Side-chain preferences of an antibody Fv modelled against TsaE

The target was the bacterial tRNA threonylcarbamoyladenosine biosynthesis protein TsaE: MSRYDSRQMPHVLDIVSHSAAQTVRIGHRLGELLGPGDTLLLYGDFGAGKTHLTKGIAQGLGSDDMVNSPSFVLINEYRSGLAHRRAPIYHIDLYRIEDPAALVGIGLDDALDGHGICVIEWAERLDALLPPEHLAIHLRHVSETKRSLRFEPHGQRAADLIESLKRTAFA

The starting Fv, numbered sequentially along each chain, was: VH: QVQLVQSGAEVKKPGASVKVSCKASGYTDTWHLMHWVRQAPGQGLEWMGRIVIFRGTTKYAPRLQDRVTMTRDTSTSTVYMELSSLRSEDTAVYYCAREEENEGFQYWGQGTTVTVSS VL: DVVMTQSPLSLPVTLGQPASISCKSSQSSVGLNGQNLLHWFQQRPGQSPRRLIYKGSNRASGVPDRFSGSGSGTDFTLKISRVEAEDVGVYYCMQHAGGLYTFGQGTRLEIK

Folding the sequences together gives this model.
Amino acid sequence: MSRYDSRQMPHVLDIVSHSAAQTVRIGHRLGELLGPGDTLLLYGDFGAGKTHLTKGIAQGLGSDDMVNSPSFVLINEYRSGLAHRRAPIYHIDLYRIEDPAALVGIGLDDALDGHGICVIEWAERLDALLPPEHLAIHLRHVSETKRSLRFEPHGQRAADLIESLKRTAFA
Amino acid sequence: QVQLVQSGAEVKKPGASVKVSCKASGYTDTWHLMHWVRQAPGQGLEWMGRIVIFRGTTKYAPRLQDRVTMTRDTSTSTVYMELSSLRSEDTAVYYCAREEENEGFQYWGQGTTVTVSS
Amino acid sequence: DVVMTQSPLSLPVTLGQPASISCKSSQSSVGLNGQNLLHWFQQRPGQSPRRLIYKGSNRASGVPDRFSGSGSGTDFTLKISRVEAEDVGVYYCMQHAGGLYTFGQGTRLEIK
Repeated sequence: MSRYDSRQMPHVLDIVSHSAAQTVRIGHRLGELLGPGDTLLLYGDFGAGKTHLTKGIAQGLGSDDMVNSPSFVLINEYRSGLAHRRAPIYHIDLYRIEDPAALVGIGLDDALDGHGICVIEWAERLDALLPPEHLAIHLRHVSETKRSLRFEPHGQRAADLIESLKRTAFA
Repeated sequence: QVQLVQSGAEVKKPGASVKVSCKASGYTDTWHLMHWVRQAPGQGLEWMGRIVIFRGTTKYAPRLQDRVTMTRDTSTSTVYMELSSLRSEDTAVYYCAREEENEGFQYWGQGTTVTVSS
Repeated sequence: DVVMTQSPLSLPVTLGQPASISCKSSQSSVGLNGQNLLHWFQQRPGQSPRRLIYKGSNRASGVPDRFSGSGSGTDFTLKISRVEAEDVGVYYCMQHAGGLYTFGQGTRLEIK
């Protein structure tokens, strides 16, 4: 078969999550698709669901670690729990960082372009440090129980992730 | 158990290139780094660079970045290191090494001797 | 550029006695998450290197408990509580906190 999936360049995906549990479940499905070198950028105000999404992502990667917002530590590292598939999961919260360029000297650029899986909260602070290939995820408060998630792929890998997510999360 | 088996010894003239292979067996997922480390006769270990197997992205030691290229073929679980414009000081044993989880190099190949002589 | 300095470079030891190897980094070996990204390797004569200690103090699988690592930041120590004949070889530290991997120059351990 010259049949491959209908070629559709990955597009923006918009979904509405109706609960914190649904946000975690969406994260779980996404986490199951991730691999080393993937970077997710989470945008959104406080309470928009970024930590719930991150919790799901870590679960999808098989992590047993407890996911919390990084408080005094700018970066949490979680371990993937998948057999024979072990990579660091960097959970980076830039909320309290005025100049993220200061982190480059301790390996931020290697984490973003290396073997880790990066989930970055408050990613609007990266600006000029944005890796060219990433998946941007915009979370917005819609109502008390509802959140809007907009997935914006940048680059082919991120586009492939979104196509895979559409097939597994909404099938 | 993961095993790394490298290609055989090479003798090269100055100015030539060499391409060394490293084939993995055992648990051969793509969630690791592969490094190349060399050791000149009687000398210490020198890191040359690494490749992220999942994405194919590379980082090289600055002293070598203009002459080294690392690639991988995930279908054969094989990594390649090519060093160009060889000089006599490139005479060394070349090792591949696998890294998981930022924990240093868990597995090492047997080494490949490259001799550069006129 | 990170410079890793080991001392001593040559370490003759009587069998059964302790040995201690120092590794100093010109820059902190602490990575993004506050963990030490410093590791120790052993290379026995004629063999490939093998990992002994990772992240400063964790013994690799199959490494005898007479080997221990300590230190943080820029100063690290590898200790062998009682040297055995099989411990002959060259010991290297290596750090990669900034994303480049840098070995120390090595410490040759010999019996006598």

All structures were computer models, and all effects on binding were predicted from them rather than measured.

The first mutant changed heavy-chain Leu33, which rested against target His115, to His. It ranked far worse than the starting design, which remained the baseline. No reliable bound arrangement emerged, so no contacts could explain the loss.

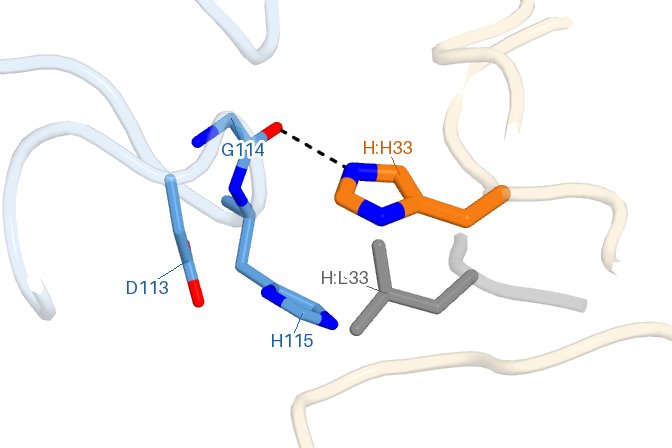
Heavy-chain Leu33 to His beside target Asp113, Gly114 and His115, with the old side chain gray, the new one orange and target residues blue. Here and below, any dashes link polar atoms that lie close in one sampled model; the discussion ignores those that don't recur across predictions.

Light-chain Gly99, which grazed target Asp110 from CDR-L3, was changed to Asp. Predicted affinity was much lower. The complex could not be modelled with confidence, but a new carboxylate would plausibly repel the target aspartate.

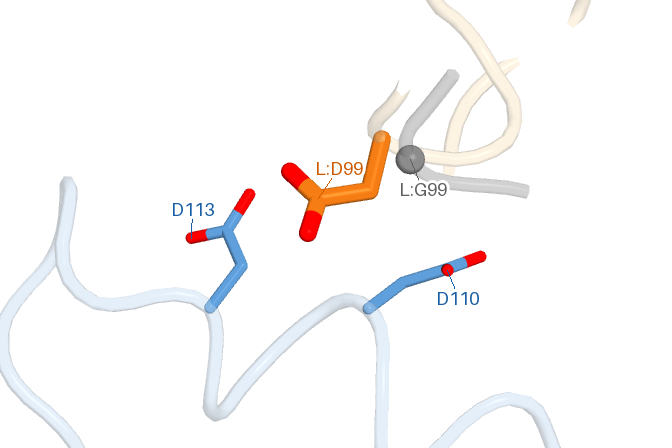
Light-chain Gly99 to Asp, near target Asp110 and Asp113.

Heavy-chain Lys59 to Ser replaced a CDR-H2 residue that formed a salt bridge with target Asp110. This was predicted to diminish binding greatly. The Fv's placement became uncertain, perhaps because it depended on that charge pair.

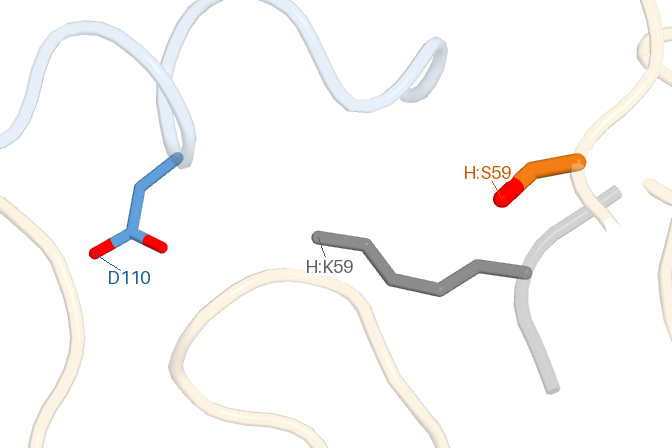
Heavy-chain Lys59 to Ser, with target Asp110.

In the same loop, heavy-chain Arg55 was changed to Glu. The arginine formed salt bridges with target Asp38 and Glu133, hydrogen-bonded to the Gly37 backbone and lay against Arg157. The mutant ranked far worse. It gave no trustworthy complex, probably because the reversed charge faced two acidic residues.

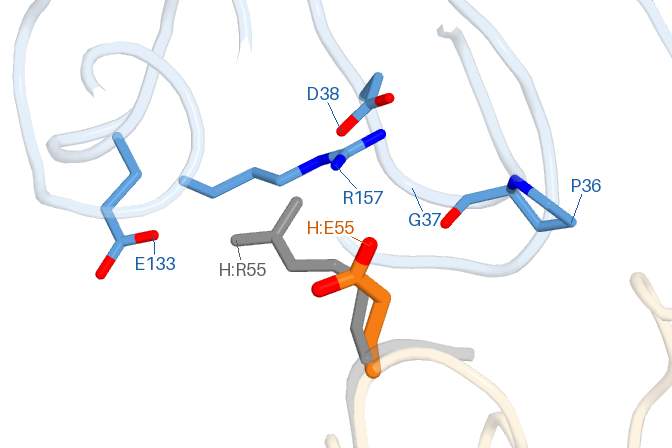
Heavy-chain Arg55 to Glu, laid onto the earlier pose, with target Gly37, Asp38, Glu133 and Arg157.

Heavy-chain Leu33, the CDR-H1 neighbour of target His115, was next changed to Asn. Predicted affinity was about the same, and the leucine was kept. Asparagine preserved the His115 contact and added a hydrogen bond to it, which may have offset the loss of nonpolar surface.

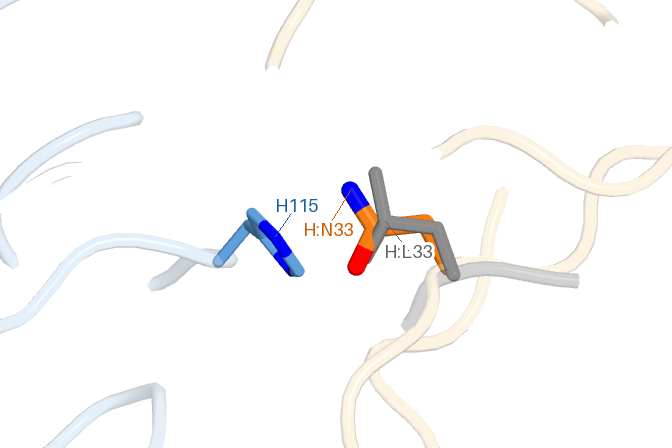
Heavy-chain Leu33 to Asn, with target His115.

Light-chain Leu32 to Ile altered a CDR-L1 residue lying on target Ile75, Ile106, Gly107 and Leu108. The mutant ranked better and became the baseline. Isoleucine retained target Ile75 and Gly107 but exchanged the others for Tyr90, Asp110 and Ala111. Branching nearer the backbone may have suited the shape of this largely hydrophobic patch.

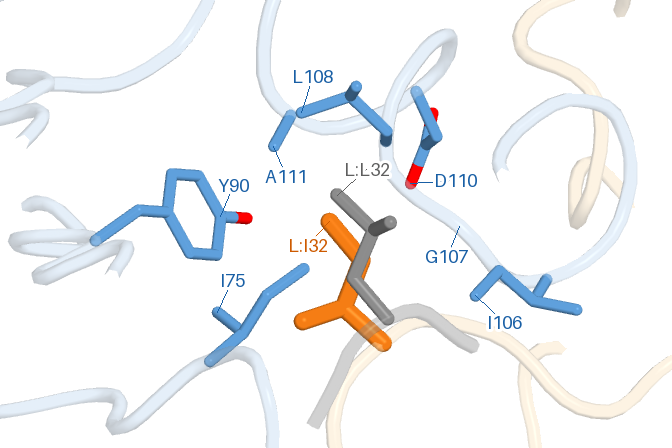
Light-chain Leu32 to Ile, among target Ile75, Tyr90, Ile106, Leu108 and Ala111.

Heavy-chain Phe54, which lay against target Gly35, Pro36 and Arg157 from CDR-H2, was changed to Tyr. Predicted affinity fell sharply. Tyrosine kept those contacts and hydrogen-bonded to target Arg157 and the backbone of target Leu33, while heavy-chain Lys59 lost a salt bridge to target Asp113. The new bonds may not have repaid the cost of accommodating a hydroxyl.

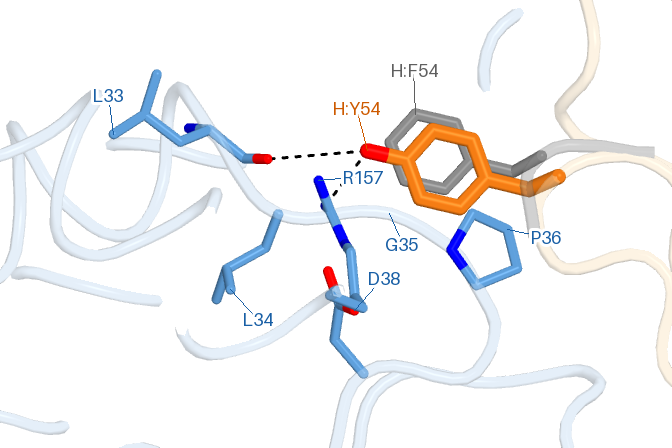
Heavy-chain Phe54 to Tyr, with target Leu33, Gly35, Pro36 and Arg157.

Light-chain Tyr101, a CDR-L3 residue with no consistent target contact, was changed to Arg. The change was predicted to boost binding and was carried forward. Arginine formed a salt bridge with target Asp110, and heavy-chain Asn102 gained packing against target His115. The likely benefit was a positive charge facing an acidic helix.

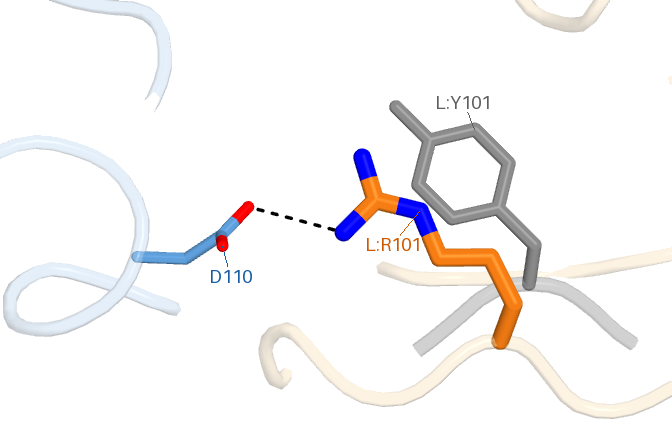
Light-chain Tyr101 to Arg, with target Asp110.

Light-chain Ile32, now touching target Ile75, Tyr90, Leu108 and Ala111, was changed to Met. This ranked worse than the baseline. Methionine kept target Tyr90 and Ala111 and reached Ile92 and Gly107, but left Ile75 and Leu108. A flexible, unbranched chain probably fitted the patch less snugly.

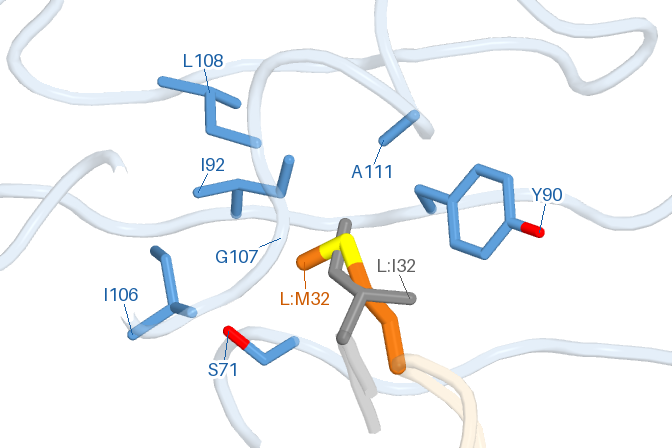
Light-chain Ile32 to Met, among target Tyr90, Ile92, Gly107, Leu108 and Ala111.

Heavy-chain Glu101 to Asp shortened a CDR-H3 side chain that leaned on target Arg86. Predicted affinity was lower. Aspartate formed salt bridges with target Arg79 and Arg86, and heavy-chain Glu100 and Glu103 also paired with the latter. However, the aspartate sat close to target Glu77, and that repulsion may have outweighed the gains.

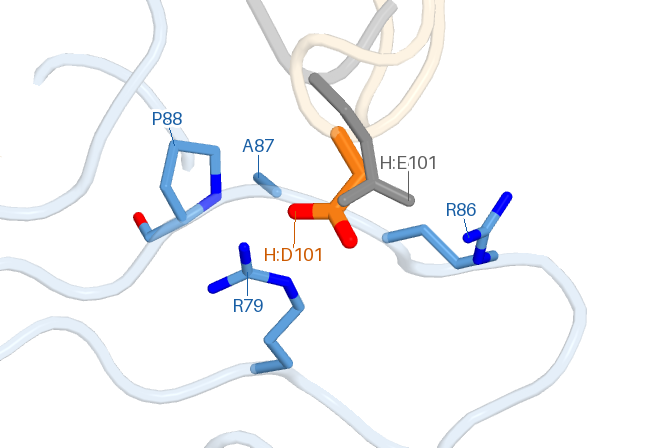
Heavy-chain Glu101 to Asp, with target Arg79, Arg86, Ala87 and Pro88.

Heavy-chain Arg55, still bonded to target Gly37, Asp38 and Glu133, was changed to Tyr. The mutant ranked far worse. The ring merely rested on target Gly37 and Gly114, without the salt bridges or hydrogen bond. Together with the glutamate result, this suggested that the site needed a positive charge.

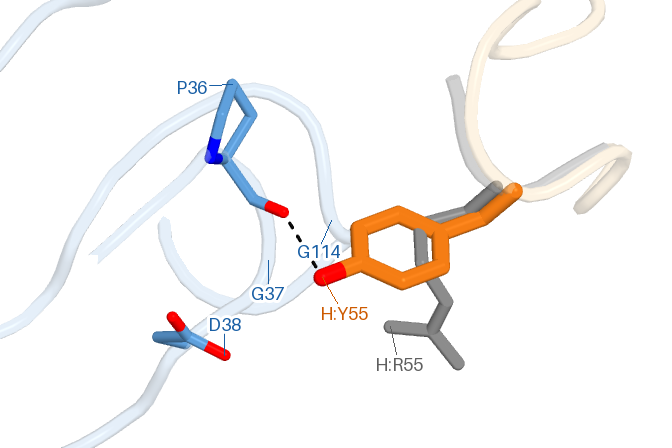
Heavy-chain Arg55 to Tyr, with the old binder laid onto the new pose, near target Pro36, Gly37, Asp38 and Gly114.

Light-chain Arg101, which formed a salt bridge with target Asp110, was changed to Leu. Predicted affinity was lower, so the arginine stayed. Leucine made no lasting contact with the target, and heavy-chain Asn102 lost its packing against target His115. New hydrogen bonds from light-chain Asn33 and Gly98 apparently did not make up for the missing charge.

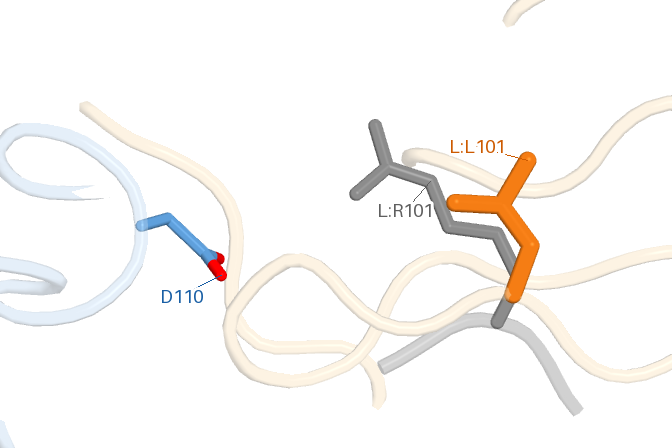
Light-chain Arg101 to Leu, with target Asp110.

Heavy-chain Arg50, a CDR-H2 residue in only glancing contact with target Asp113 and Gly114, was changed to Tyr. This was predicted to diminish binding severely. Tyrosine hydrogen-bonded to the backbone of target Asp113 but carried no charge. The arginine had paired with target Asp110 in the starting design, so its electrostatic role probably exceeded what its sparse contacts implied.

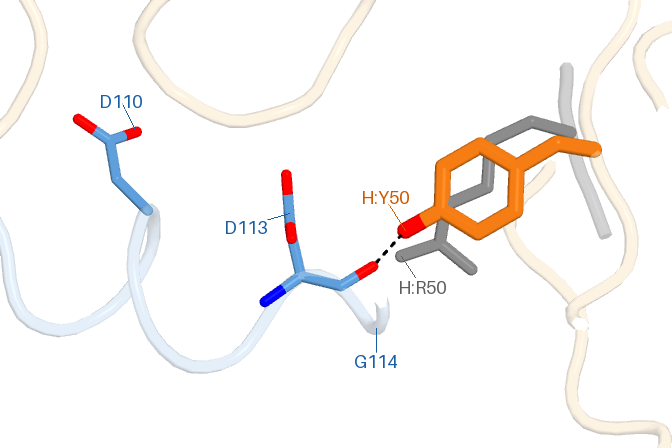
Heavy-chain Arg50 to Tyr, with target Asp110, Asp113 and Gly114.

Heavy-chain Phe54 to Tyr was repeated on the baseline carrying light-chain Arg101, where the phenylalanine touched target Leu34, Gly35, Pro36 and Arg157. It again ranked far worse. This time tyrosine kept only target Gly35 and Pro36 and made no hydrogen bonds. The hydroxyl therefore seemed to be poorly tolerated whether or not it found a partner.

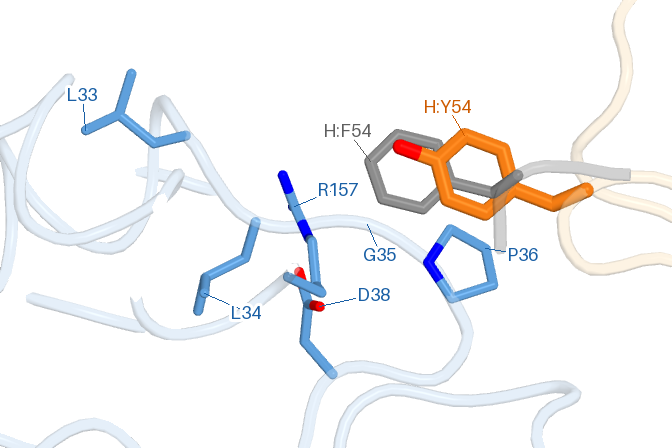
Heavy-chain Phe54 to Tyr, with target Leu34, Gly35, Pro36 and Arg157.

In CDR-H3, heavy-chain Asn102, which lay against target His115 and hydrogen-bonded to it, was changed to Ile. Predicted affinity was essentially unchanged, and the baseline was retained. Isoleucine kept the packing without the hydrogen bond, suggesting that nonpolar contact could stand in for it.

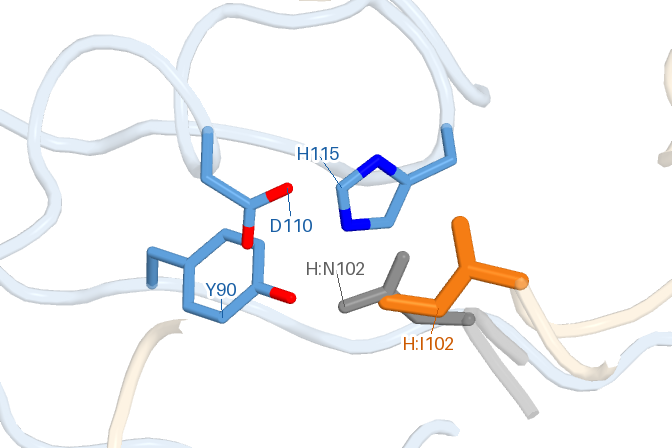
Heavy-chain Asn102 to Ile, with target Tyr90, Asp110 and His115.

Light-chain Ile32, in contact with target Ile75, Tyr90, Leu108 and Ala111, was changed back to Leu. The mutant ranked worse. Leucine returned to target Ile75, Ile106, Gly107 and Leu108, with a backbone-to-backbone hydrogen bond to Ile106, while heavy-chain Arg55 lost its salt bridge with target Asp38. Isoleucine had thus outranked its isomer in two backgrounds, which pointed to shape rather than size.

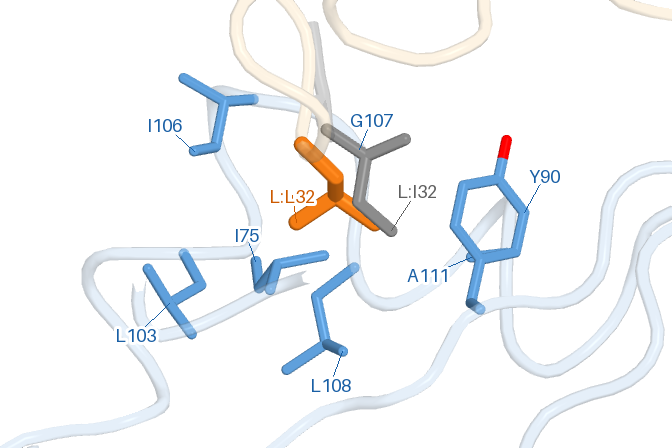
Light-chain Ile32 to Leu, among target Ile75, Tyr90, Ile106, Gly107, Leu108 and Ala111.

Light-chain Asn36, a CDR-L1 residue without a persistent target contact, was changed to Ser. Predicted affinity was higher, and the mutant became the baseline. Serine did not engage the target consistently either, so its own contacts did not explain the gain. The effect may have been indirect, since the backbone of light-chain Gly98 gained a hydrogen bond to target Asp109 and heavy-chain Glu101 shifted from target Arg86 to Pro88.

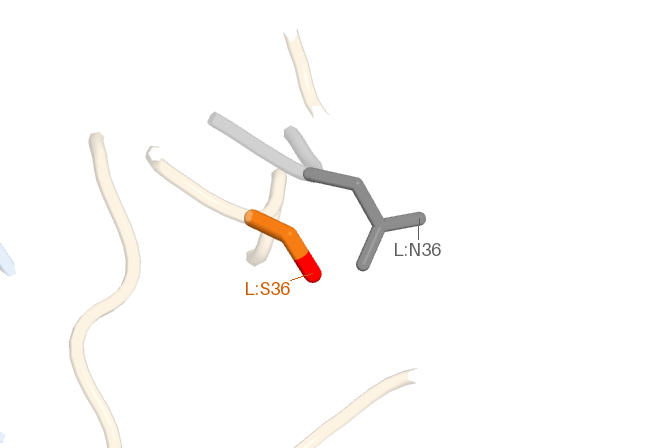
Light-chain Asn36 to Ser, with no target residue near enough to be drawn.

The best design overall carried three light-chain changes, Leu32 to Ile, Asn36 to Ser and Tyr101 to Arg, with the heavy chain unaltered. It ranked far better than the starting Fv, and its interface was modelled with confidence. Its sequence was: VH: QVQLVQSGAEVKKPGASVKVSCKASGYTDTWHLMHWVRQAPGQGLEWMGRIVIFRGTTKYAPRLQDRVTMTRDTSTSTVYMELSSLRSEDTAVYYCAREEENEGFQYWGQGTTVTVSS VL: DVVMTQSPLSLPVTLGQPASISCKSSQSSVGINGQSLLHWFQQRPGQSPRRLIYKGSNRASGVPDRFSGSGSGTDFTLKISRVEAEDVGVYYCMQHAGGLRTFGQGTRLEIK

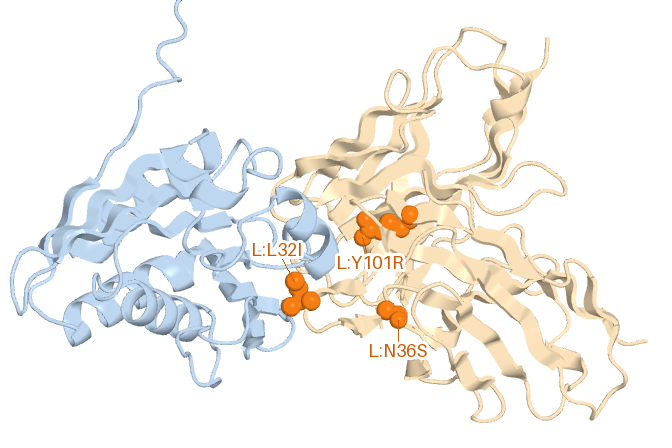
The whole final complex, with the target pale blue, the Fv pale orange and the side chains that differ from the start as orange spheres.

Taken together, the predictions favored positive charge facing the acidic residues of TsaE. Heavy-chain Arg55 served target Asp38 and Glu133, while heavy-chain Arg50 and Lys59 and light-chain Arg101 addressed the helix bearing target Asp110 and Asp113. The pairings on that helix varied between models, and in the final one both arginines met Asp113. Every replacement of these basic residues lowered predicted affinity, as did an aspartate in place of light-chain Gly99.

The predictions also favored nonpolar side chains of particular shape: isoleucine at light-chain position 32, against target Ile75, Tyr90 and Ala111, and phenylalanine at heavy-chain position 54, against target Gly35 and Pro36. Heavy-chain Trp31 packed broadly on the same target loop and its neighbours, although it was never varied. Around target His115 there was more latitude, with either asparagine or a branched aliphatic residue accepted at heavy-chain positions 33 and 102. Serine was preferred to asparagine at light-chain position 36, despite making no regular contact. The models argued against histidine at heavy-chain position 33, tyrosine at heavy-chain position 54 and aspartate at heavy-chain position 101, the last two showing that extra hydrogen bonds or salt bridges did not by themselves raise predicted affinity.